User: The target is the UPF0102 protein SAMN02745129_3518 from Pseudomonadota: MTRARGDWAEQRACDFLQAQGLTPLARNVHCRFGEVDLVMQASNQLVFVEVKYRRSGGFGGASAAVTPAKQQKLRLAAQWYLQQHGWEDRPCRFDVVAMTGEHIDWIENAF
The starting binder is a nanobody: EVQLVESGGGTVQPGGSLRLSCEVSGTIRNIQTMGWDRQAPGKQRELVATILRSGGLYYADSVKGRFAISRDKDKNTVYLEMNNLKPEDTAVYYCDVEQKDPETGEVTESWGQGTQVTVSS

Predicted starting complex, target first:
């Protein structure tokens, strides 16, 4: 149930970022201490993406803010992914794609 | 075949300290993470702390600031320093490692037999 909604939002975020010129490398990277929703490539830089979604009709939209605890889990999951591929020395960044209904806010280098 | 042997468990009073050790032997290659799980009676096993090959550190919220994980790269040994112990820390502590299969790239976990930590109230 929640995964089916998350998969939809992640697909939309991935399509949006591809339209911006990024290349998808992986989705739903999981390890025991964290997860990354999307891994994209922008030129020679790896981009780890947190997708946030909120259905329209509530107060405000999806927050682009990511808590310090979630940032730590994202950084650890990204490090895990990099070591799996031998890419520890590649430049990387963390982006947020915040979706409220059909609206998309893309925040580069969010943290 | 990787073998993991935990030691250092025991009984302590609240506020006490213990240091757990895990020696990793056998065919050791492509270790991705080393860490500690614990399981209290009647509870599910939970991840306590992990150290990545790259040096990243994870701690469960319940142990942050009290526990410290470290490794000795030369001896393939992982340690868990446990300070300011509380009765809720009572559990069997298991060493765990994730290894990457060199043929398939699959990541798998291995566990030791565990060491008992008891914090008497």
């Amino acid at each position: 149930m929640t995964r089916a909604r998350g998969d939809w939002a992640e697909q939309r975020a991935c399509d949006f970022l591809q339209a911006q010129g990024l290349t998808p490398l992986a989705r739903n990277v999981h390890c025991r201490f964290g997860e990354v929703d999307l891994v994209m490539q922008a030129s020679n830089q790896l981009v780890f993406v947190e997708v946030k979604y909120r259905r329209s009709g509530g107060f405000g939209g999806a927050s682009a803010a990511v808590t310090p605890a979630k940032q730590q889990k994202l950084r650890l999951a990204a490090q895990w992914y990099l070591q799996q591929h031998g890419w520890e020395d590649r430049p990387c960044r963390f982006d947020v794609v915040a979706m409220t209904g059909e609206h998309i806010d893309w925040i580069e280098n969010a943290f | 075949e990787v073998q993991l042997v935990e030691s250092g468990g025991g009984t302590v009073q609240p506020g006490g300290s213990l240091r757990l050790s895990c020696e990793v032997s056998g065919t050791i290659r492509n270790i991705q993470t080393m860490g500690w799980d614990r399981q209290a009676p009647g509870k599910q096993r939970e991840l306590v702390a992990t150290i990545l090959r790259s040096g990243g550190l994870y701690y469960a919220d319940s142990v942050k600031g009290r526990f410290a994980i470290s490794r000795d790269k030369d001896k393939n040994t992982v340690y868990l320093e446990m300070n300011n112990l509380k009765p809720e820390d009572t559990a069997v502590y298991y060493c765990d490692v994730e290894q990457k299969d060199p043929e398939t790239g699959e990541v798998t976990e291995s566990w030791g037999q565990g060491t008992q930590v008891t914090v008497s109230s």
Where do they meet?

Reply: The site comprises the target's helical residues Gln72, Leu76, Gln79, Trp80, Gln83 and Gln84, and its loop residues Arg32, Phe33 and Glu88. Numbering is sequential along each chain, not by an antibody scheme. All structures and binding effects here are a model's estimates, not measurements. Each trial alters the best binder so far, called the template, and is compared with it.

User: Trial 1 changes lysine 100 to aspartate. The lysine hydrogen-bonds to the backbone of target Gln84. Summarise the consequence for binding.

Reply: Greatly reduced binding is predicted, so the template stays. The variant cannot be placed reliably on the target. Aspartate is shorter, oppositely charged and unable to donate that hydrogen bond, which may explain the loss.

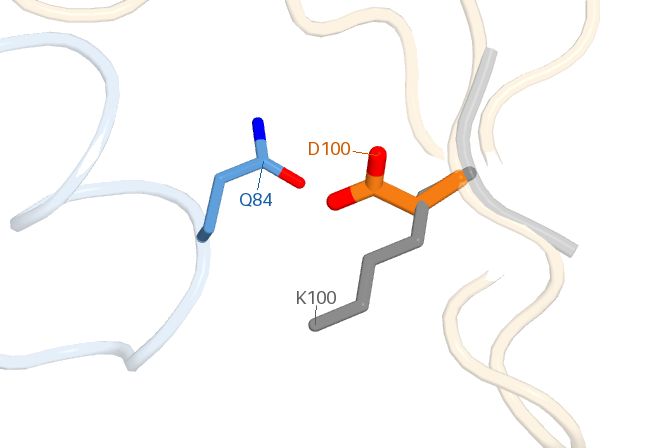
Lysine 100 to aspartate near target Gln84, overlaid on the template's pose, with the old side chain gray, the new one orange and the target blue. Throughout, dashed lines are the polar contacts of just the one model drawn; the description keeps to bonds found in a majority of the models.

User: Trial 2 changes leucine 57 to isoleucine and valine 107 to leucine. Leu57 grazes target Gln72 and Leu76, and Val107 grazes target Gln84. What is the expected outcome?

Reply: Probably improved binding, and this becomes the template. Ile57 stays peripheral, while Leu107 rests against target Trp80 and Gln84. Binder Gln32 gains a hydrogen bond to target Gln83, and binder Glu98 settles against target Trp80. Leucine's longer reach at 107 plausibly helps, though neither replacement is tested alone.

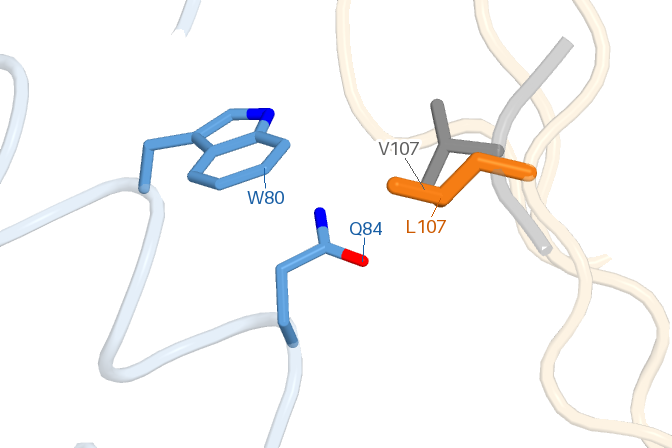
Valine 107 to leucine, with target Trp80 and Gln84.

User: Trial 3 changes serine 54 to methionine. The serine hydrogen-bonds to target Gln83 through both backbone and side chain. Does this leave binding unchanged?

Reply: No, predicted binding goes up, and Met54 joins the template. It keeps the backbone bond and lies against target Gln79, Leu82, Gln83 and Glu88. Binder Gly56 gains a backbone bond to target Gln79, while binder Arg53 and Glu98 lose some contact. A larger nonpolar side chain probably suits this patch because even glutamine and glutamate offer hydrocarbon stems to cover.

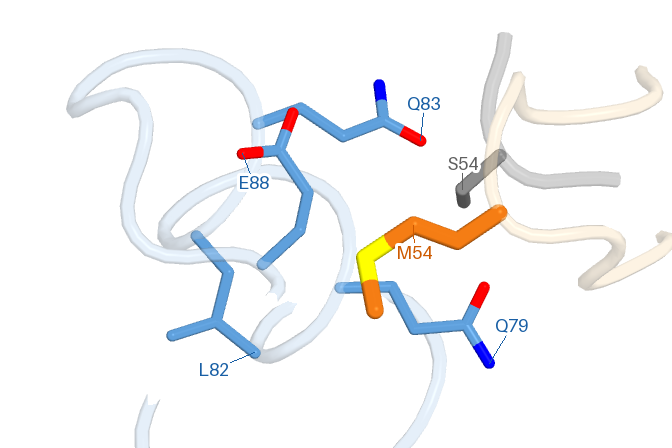
Serine 54 to methionine, with target Gln79, Leu82, Gln83 and Glu88.

User: Trial 4 changes glutamine 32 to isoleucine, leucine 52 to phenylalanine, glycine 56 to alanine and tyrosine 58 to phenylalanine. Gln32 and Gly56 hydrogen-bond to target Gln83 and Gln79, respectively. Leu52 contacts target Phe33, Gln79, Trp80 and Gln83, and Tyr58 contacts target Phe33 and Leu76. Is binding gained or reduced?

Reply: Sharply reduced in the prediction, so none is kept. Ile32 loses the side-chain bond to target Gln83, but most contacts persist, and Phe52 also reaches target Leu76. The contacts do not readily explain so large a drop.

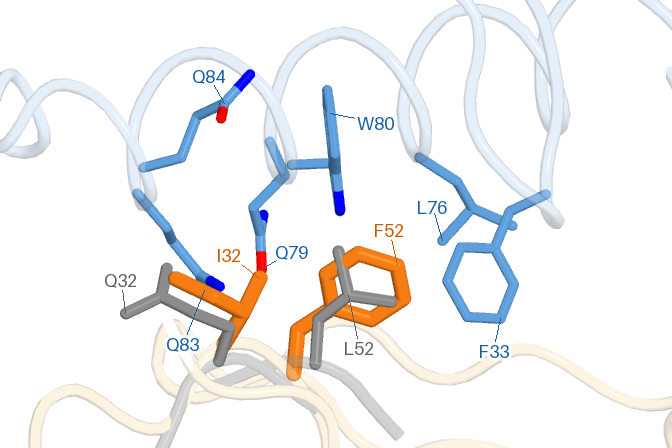
Leucine 52 to phenylalanine and glutamine 32 to isoleucine, with target Phe33, Leu76, Gln79, Trp80, Gln83 and Gln84.

User: Trial 5 changes glutamine 32 to glutamate, glycine 56 to leucine, aspartate 96 to asparagine and glutamate 109 to serine. Gln32 and Gly56 bond as before, while Asp96 and Glu109 skim target Arg32. Might this variant bind more poorly?

Reply: No, similar binding is expected, and the template stays. Glu32 retains the hydrogen bonds to target Gln83. Leu56 keeps its backbone bond and leans on target Arg75, Leu76 and Gln79. Asn96 remains marginal and Ser109 makes no lasting contact. The added packing brings no net benefit in this combination.

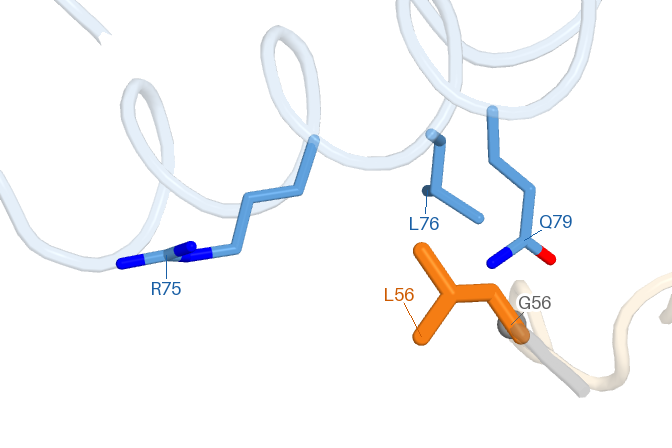
Glycine 56 to leucine, with target Arg75, Leu76 and Gln79.

User: Trial 6 changes isoleucine 57 to valine and tyrosine 58 to tryptophan. In this template, Ile57's backbone bonds to target Gln72, and Tyr58 rests on target Phe33 and Leu76. Summarise the effect.

Reply: Much weaker binding is predicted, and both are dropped. The new residues keep the same partners, so the contacts leave this unexplained. Tryptophan may be too bulky here, but valine could also contribute.

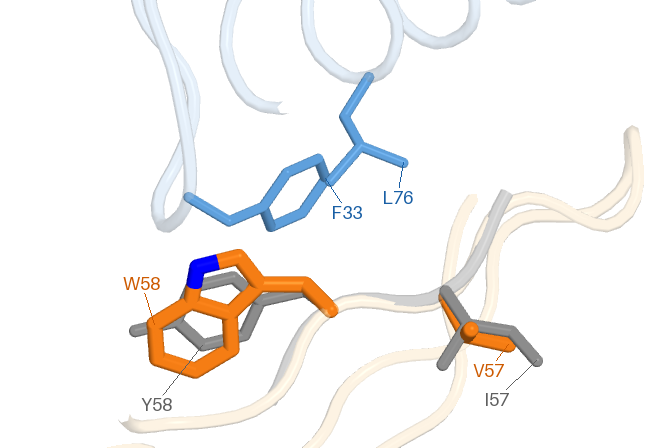
Tyrosine 58 to tryptophan and isoleucine 57 to valine, with target Phe33 and Leu76.

User: Trial 7 changes glutamine 32 to aspartate, glycine 55 to alanine, tyrosine 58 to phenylalanine and leucine 107 to phenylalanine. Gln32 bonds to target Gln83, and Gly55 brushes target Gln79. Tyr58 covers target Phe33 and Leu76, and Leu107 covers target Trp80 and Gln84. What outcome is expected?

Reply: Probably severely diminished binding, leaving the template as it is. No dependable bound arrangement emerges, so the loss cannot be traced to any one contact or replacement.

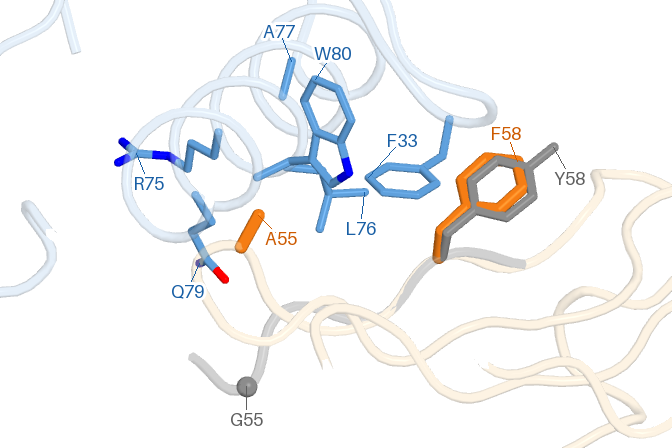
Tyrosine 58 to phenylalanine and glycine 55 to alanine, overlaid on the template's pose near target Phe33, Leu76, Gln79 and Trp80.

User: Trial 8 changes arginine 53 to histidine and glycine 55 to leucine. Arg53 lies against target Gln83, bonds to it through the backbone and forms a salt bridge with target Glu88. Gly55 just reaches target Gln79. Is binding unchanged?

Reply: No, computed binding falls steeply, and neither is kept. The model finds no convincing placement. Histidine, shorter and mostly neutral, probably cannot sustain the salt bridge, and leucine may strain the loop at 55.

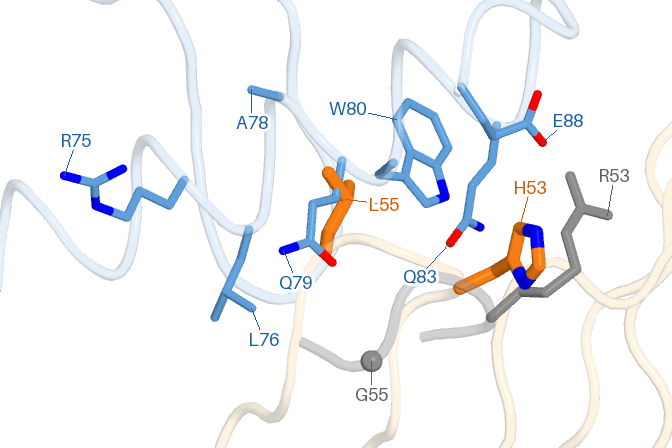
Glycine 55 to leucine and arginine 53 to histidine, overlaid on the template's pose near target Leu76, Gln79, Gln83 and Glu88.

User: Trial 9 changes methionine 34 to lysine, methionine 54 to leucine, glutamate 103 to arginine and glutamate 109 to asparagine. Met54 covers target Gln79, Leu82, Gln83 and Glu88, Glu109 skims target Arg32, and the others make no lasting contact. Is binding gained or reduced?

Reply: Gained, by prediction, and all four enter the template. Leu54 keeps methionine's contacts except target Leu82. Lys34 and Arg103 stay off the interface, and Asn109 remains marginal. Binder Arg53 regains a bond to the backbone of target Gln83, and binder Glu98 again rests on target Trp80, while binder Leu52 leaves target Gln83. Subtle repacking may help, but no single replacement can be credited.

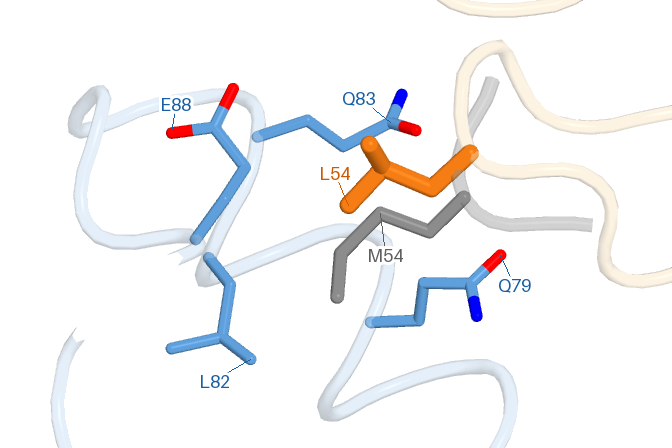
Methionine 54 to leucine, with target Gln79, Leu82, Gln83 and Glu88.

User: Trial 10 changes arginine 53 to tyrosine and aspartate 96 to arginine. Arg53 holds target Gln83 and Glu88, and Asp96 now forms a salt bridge with target Arg32. Might binding be poorer?

Reply: Yes, far poorer binding is expected, so the template stands. Tyr53 touches target Glu88 without pairing charges, and Arg96 puts a positive charge beside target Arg32, which also loses its bridge to binder Asp37. Lost attraction and added repulsion probably both matter.

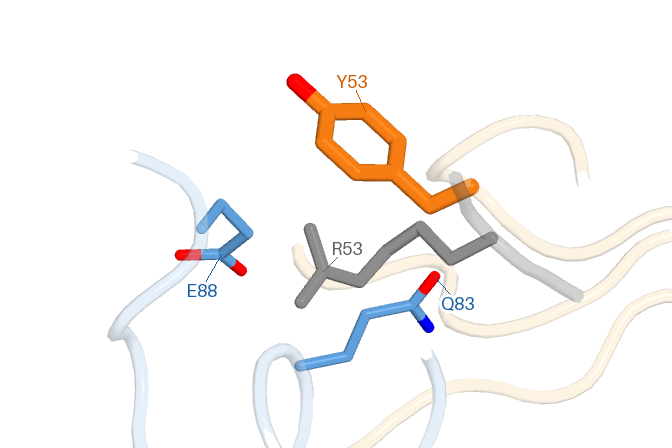
Arginine 53 to tyrosine, with target Gln83 and Glu88.

User: Trial 11 changes only aspartate 96 to glycine, at that same bridge to target Arg32. Summarise the consequence.

Reply: Essentially unaltered binding is predicted, and the template keeps Asp96. Gly96 has no stable contact with the target. This bridge seems dispensable, perhaps because binder Asp37 still pairs with target Arg32.

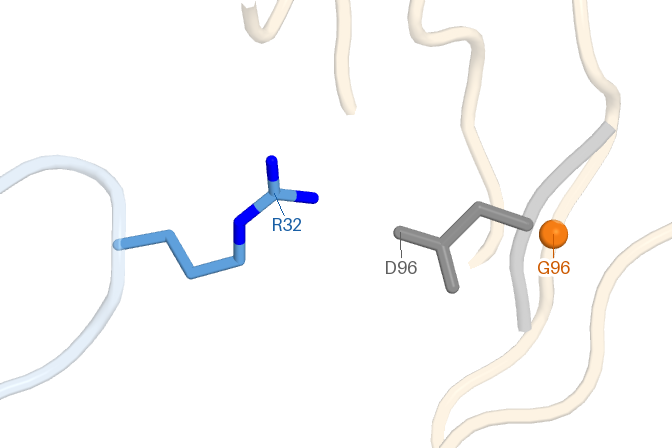
Aspartate 96 to glycine, with target Arg32.

User: Trial 12 changes arginine 53 to histidine, glycine 56 to glutamine, isoleucine 57 to valine and leucine 107 to threonine. Arg53 holds target Gln83 and Glu88, and Gly56 bonds to target Gln79. Ile57 grazes target Gln72 and Leu76, and Leu107 covers target Trp80 and Gln84. What is the expected result?

Reply: Probably much diminished binding, so nothing carries forward. The variant's position on the target is uncertain. Losing the charge at 53 and nonpolar surface at 107 could contribute, though the effects cannot be separated.

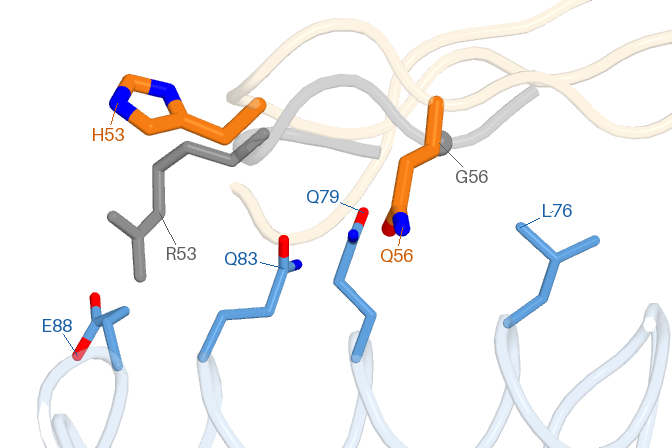
Arginine 53 to histidine and glycine 56 to glutamine, overlaid on the template's pose near target Leu76, Gln79, Gln83 and Glu88.

User: Trial 13 changes arginine 53 to leucine, glycine 55 to asparagine, isoleucine 57 to leucine and leucine 107 to proline. Gly55 brushes target Gln79, and the others start with the contacts just described. Does binding stay the same?

Reply: No, modelled binding drops greatly, and the template stays. Leu53 retains only its backbone bond to target Gln83, and Pro107 touches target Trp80 but loses target Gln84. Asn55 and Leu57 remain peripheral. The missing salt bridge is one plausible cause among several.

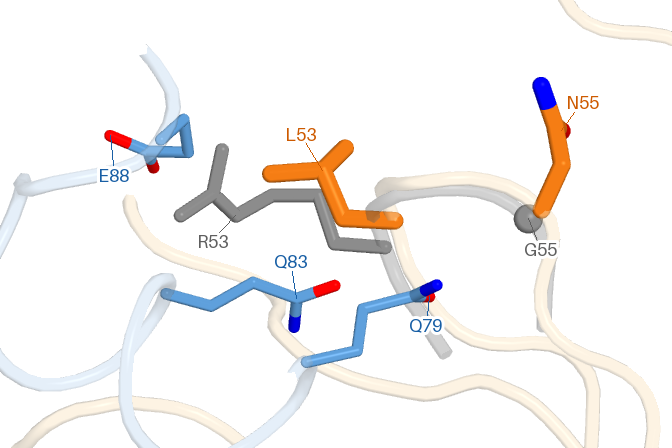
Arginine 53 to leucine and glycine 55 to asparagine, with target Gln79, Gln83 and Glu88.

User: Trial 14 changes glycine 55 to phenylalanine, where the glycine only brushes target Gln79. Is binding gained or reduced?

Reply: Heavily reduced, the model predicts, so Gly55 stays. Phe55 makes the same faint contact, which explains little. The loop may need a backbone shape that glycine adopts easily, consistent with the losses in variants carrying alanine, leucine or asparagine here.

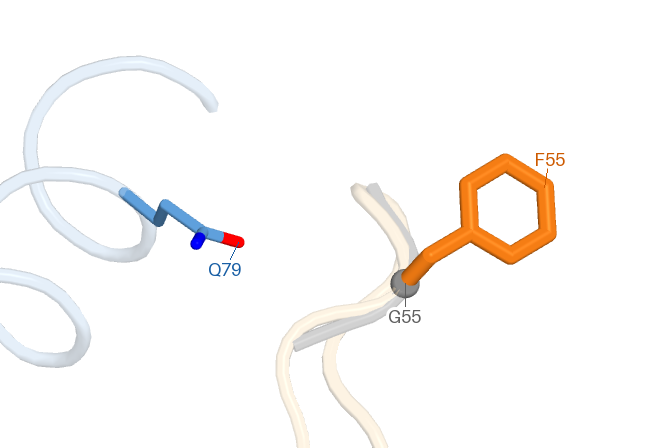
Glycine 55 to phenylalanine, with target Gln79.

User: Trial 15 changes glycine 56 to proline. The glycine's backbone hydrogen-bonds to target Gln79. Might this bind more poorly?

Reply: Yes, poorer binding is expected, and Gly56 stays. Pro56 touches target Gln79 without the bond, probably because proline lacks a backbone amide hydrogen. Binder Arg53 also loses its salt bridge, and binder Leu52 and Leu54 lose some packing, suggesting a shifted loop.

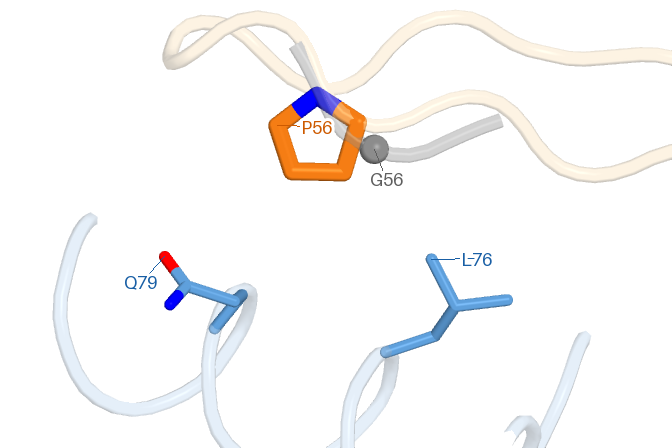
Glycine 56 to proline, with target Leu76 and Gln79.

User: Trial 16 changes arginine 53 to lysine, leucine 54 to arginine, glutamate 98 to aspartate and asparagine 109 to serine. Arg53 and Leu54 contact target Gln83 and Glu88, with Leu54 also on target Gln79. Glu98 rests on and hydrogen-bonds to target Trp80, and Asn109 skims target Arg32. Summarise the effect on binding.

Reply: Strongly reduced binding is predicted, and none is adopted. No trustworthy complex emerges. Keeping a positive charge at 53 is insufficient in this combination, where Arg54 may fit poorly and the shorter Asp98 may miss target Trp80.

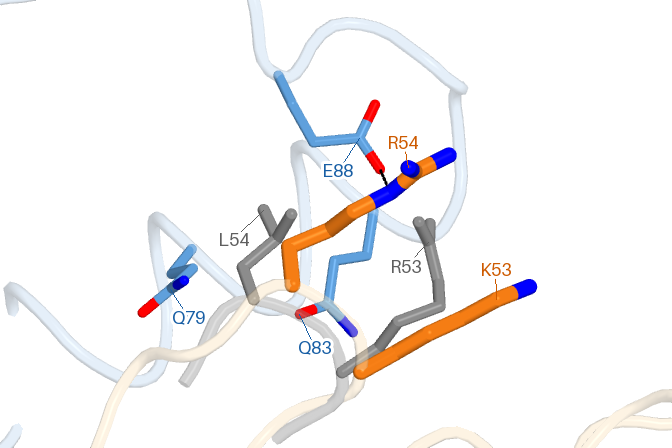
Leucine 54 to arginine and arginine 53 to lysine, with target Gln79, Gln83 and Glu88.

User: Trial 17 changes leucine 54 to serine. The leucine lies across target Gln79, Gln83 and Glu88. What is the expected outcome?

Reply: Probably diminished binding, so Leu54 stays. Ser54 keeps the backbone bond to target Gln83 and adds a side-chain bond, but gives up the packing, and binder Leu52 loses target Leu76. As in trial 3, nonpolar coverage here seems worth more than a hydrogen bond.

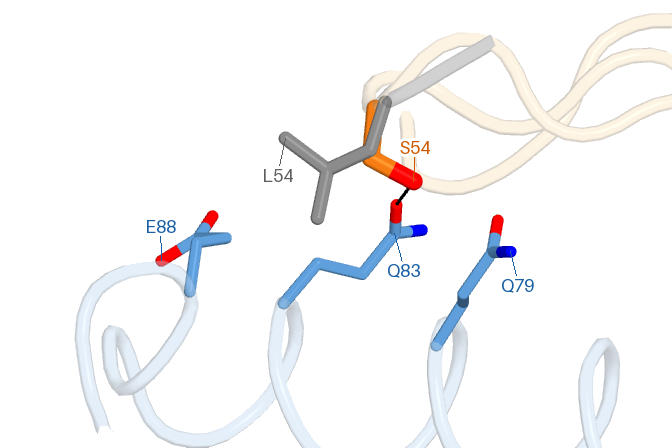
Leucine 54 to serine, with target Gln79, Gln83 and Glu88.

User: Which design is best overall?

Reply: The template from trial 9, predicted to bind far better than the start and modelled with a confident interface. It carries the replacements Lys34, Leu54, Ile57, Arg103, Leu107 and Asn109: EVQLVESGGGTVQPGGSLRLSCEVSGTIRNIQTKGWDRQAPGKQRELVATILRLGGIYYADSVKGRFAISRDKDKNTVYLEMNNLKPEDTAVYYCDVEQKDPRTGELTNSWGQGTQVTVSS

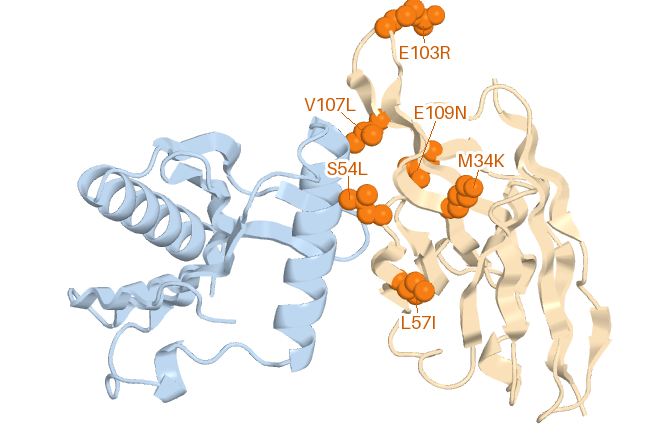
The whole final complex, with the target pale blue, the binder pale orange and side chains that differ from the start as orange spheres.

User: What does this target want from a binder?

Reply: The predictions favor a CDR2 loop fitted closely to the target's helical surface. The clearest preference is for leucine or methionine over serine at binder position 54. Beside it, they favor Arg53 pairing with target Glu88, glycine at 55, and a backbone at 56 able to bond to target Gln79.

Around that loop, binder Thr33, Leu47, Thr50, Leu52 and Tyr58 supply nonpolar surface for target Phe33, and binder Leu107 covers target Trp80 and Gln84. Binder Gln32, Glu98 and Lys100 hydrogen-bond to target Gln83, Trp80 and Gln84, respectively. Acidic binder Asp37 pairs with target Arg32, while binder Asp96 appears optional.

The predictions disfavor aspartate at binder position 100, phenylalanine at 55 and proline at 56. They also argue against replacing binder Arg53 or Tyr58, or putting positive charge beside target Arg32, though that evidence comes only from combined replacements.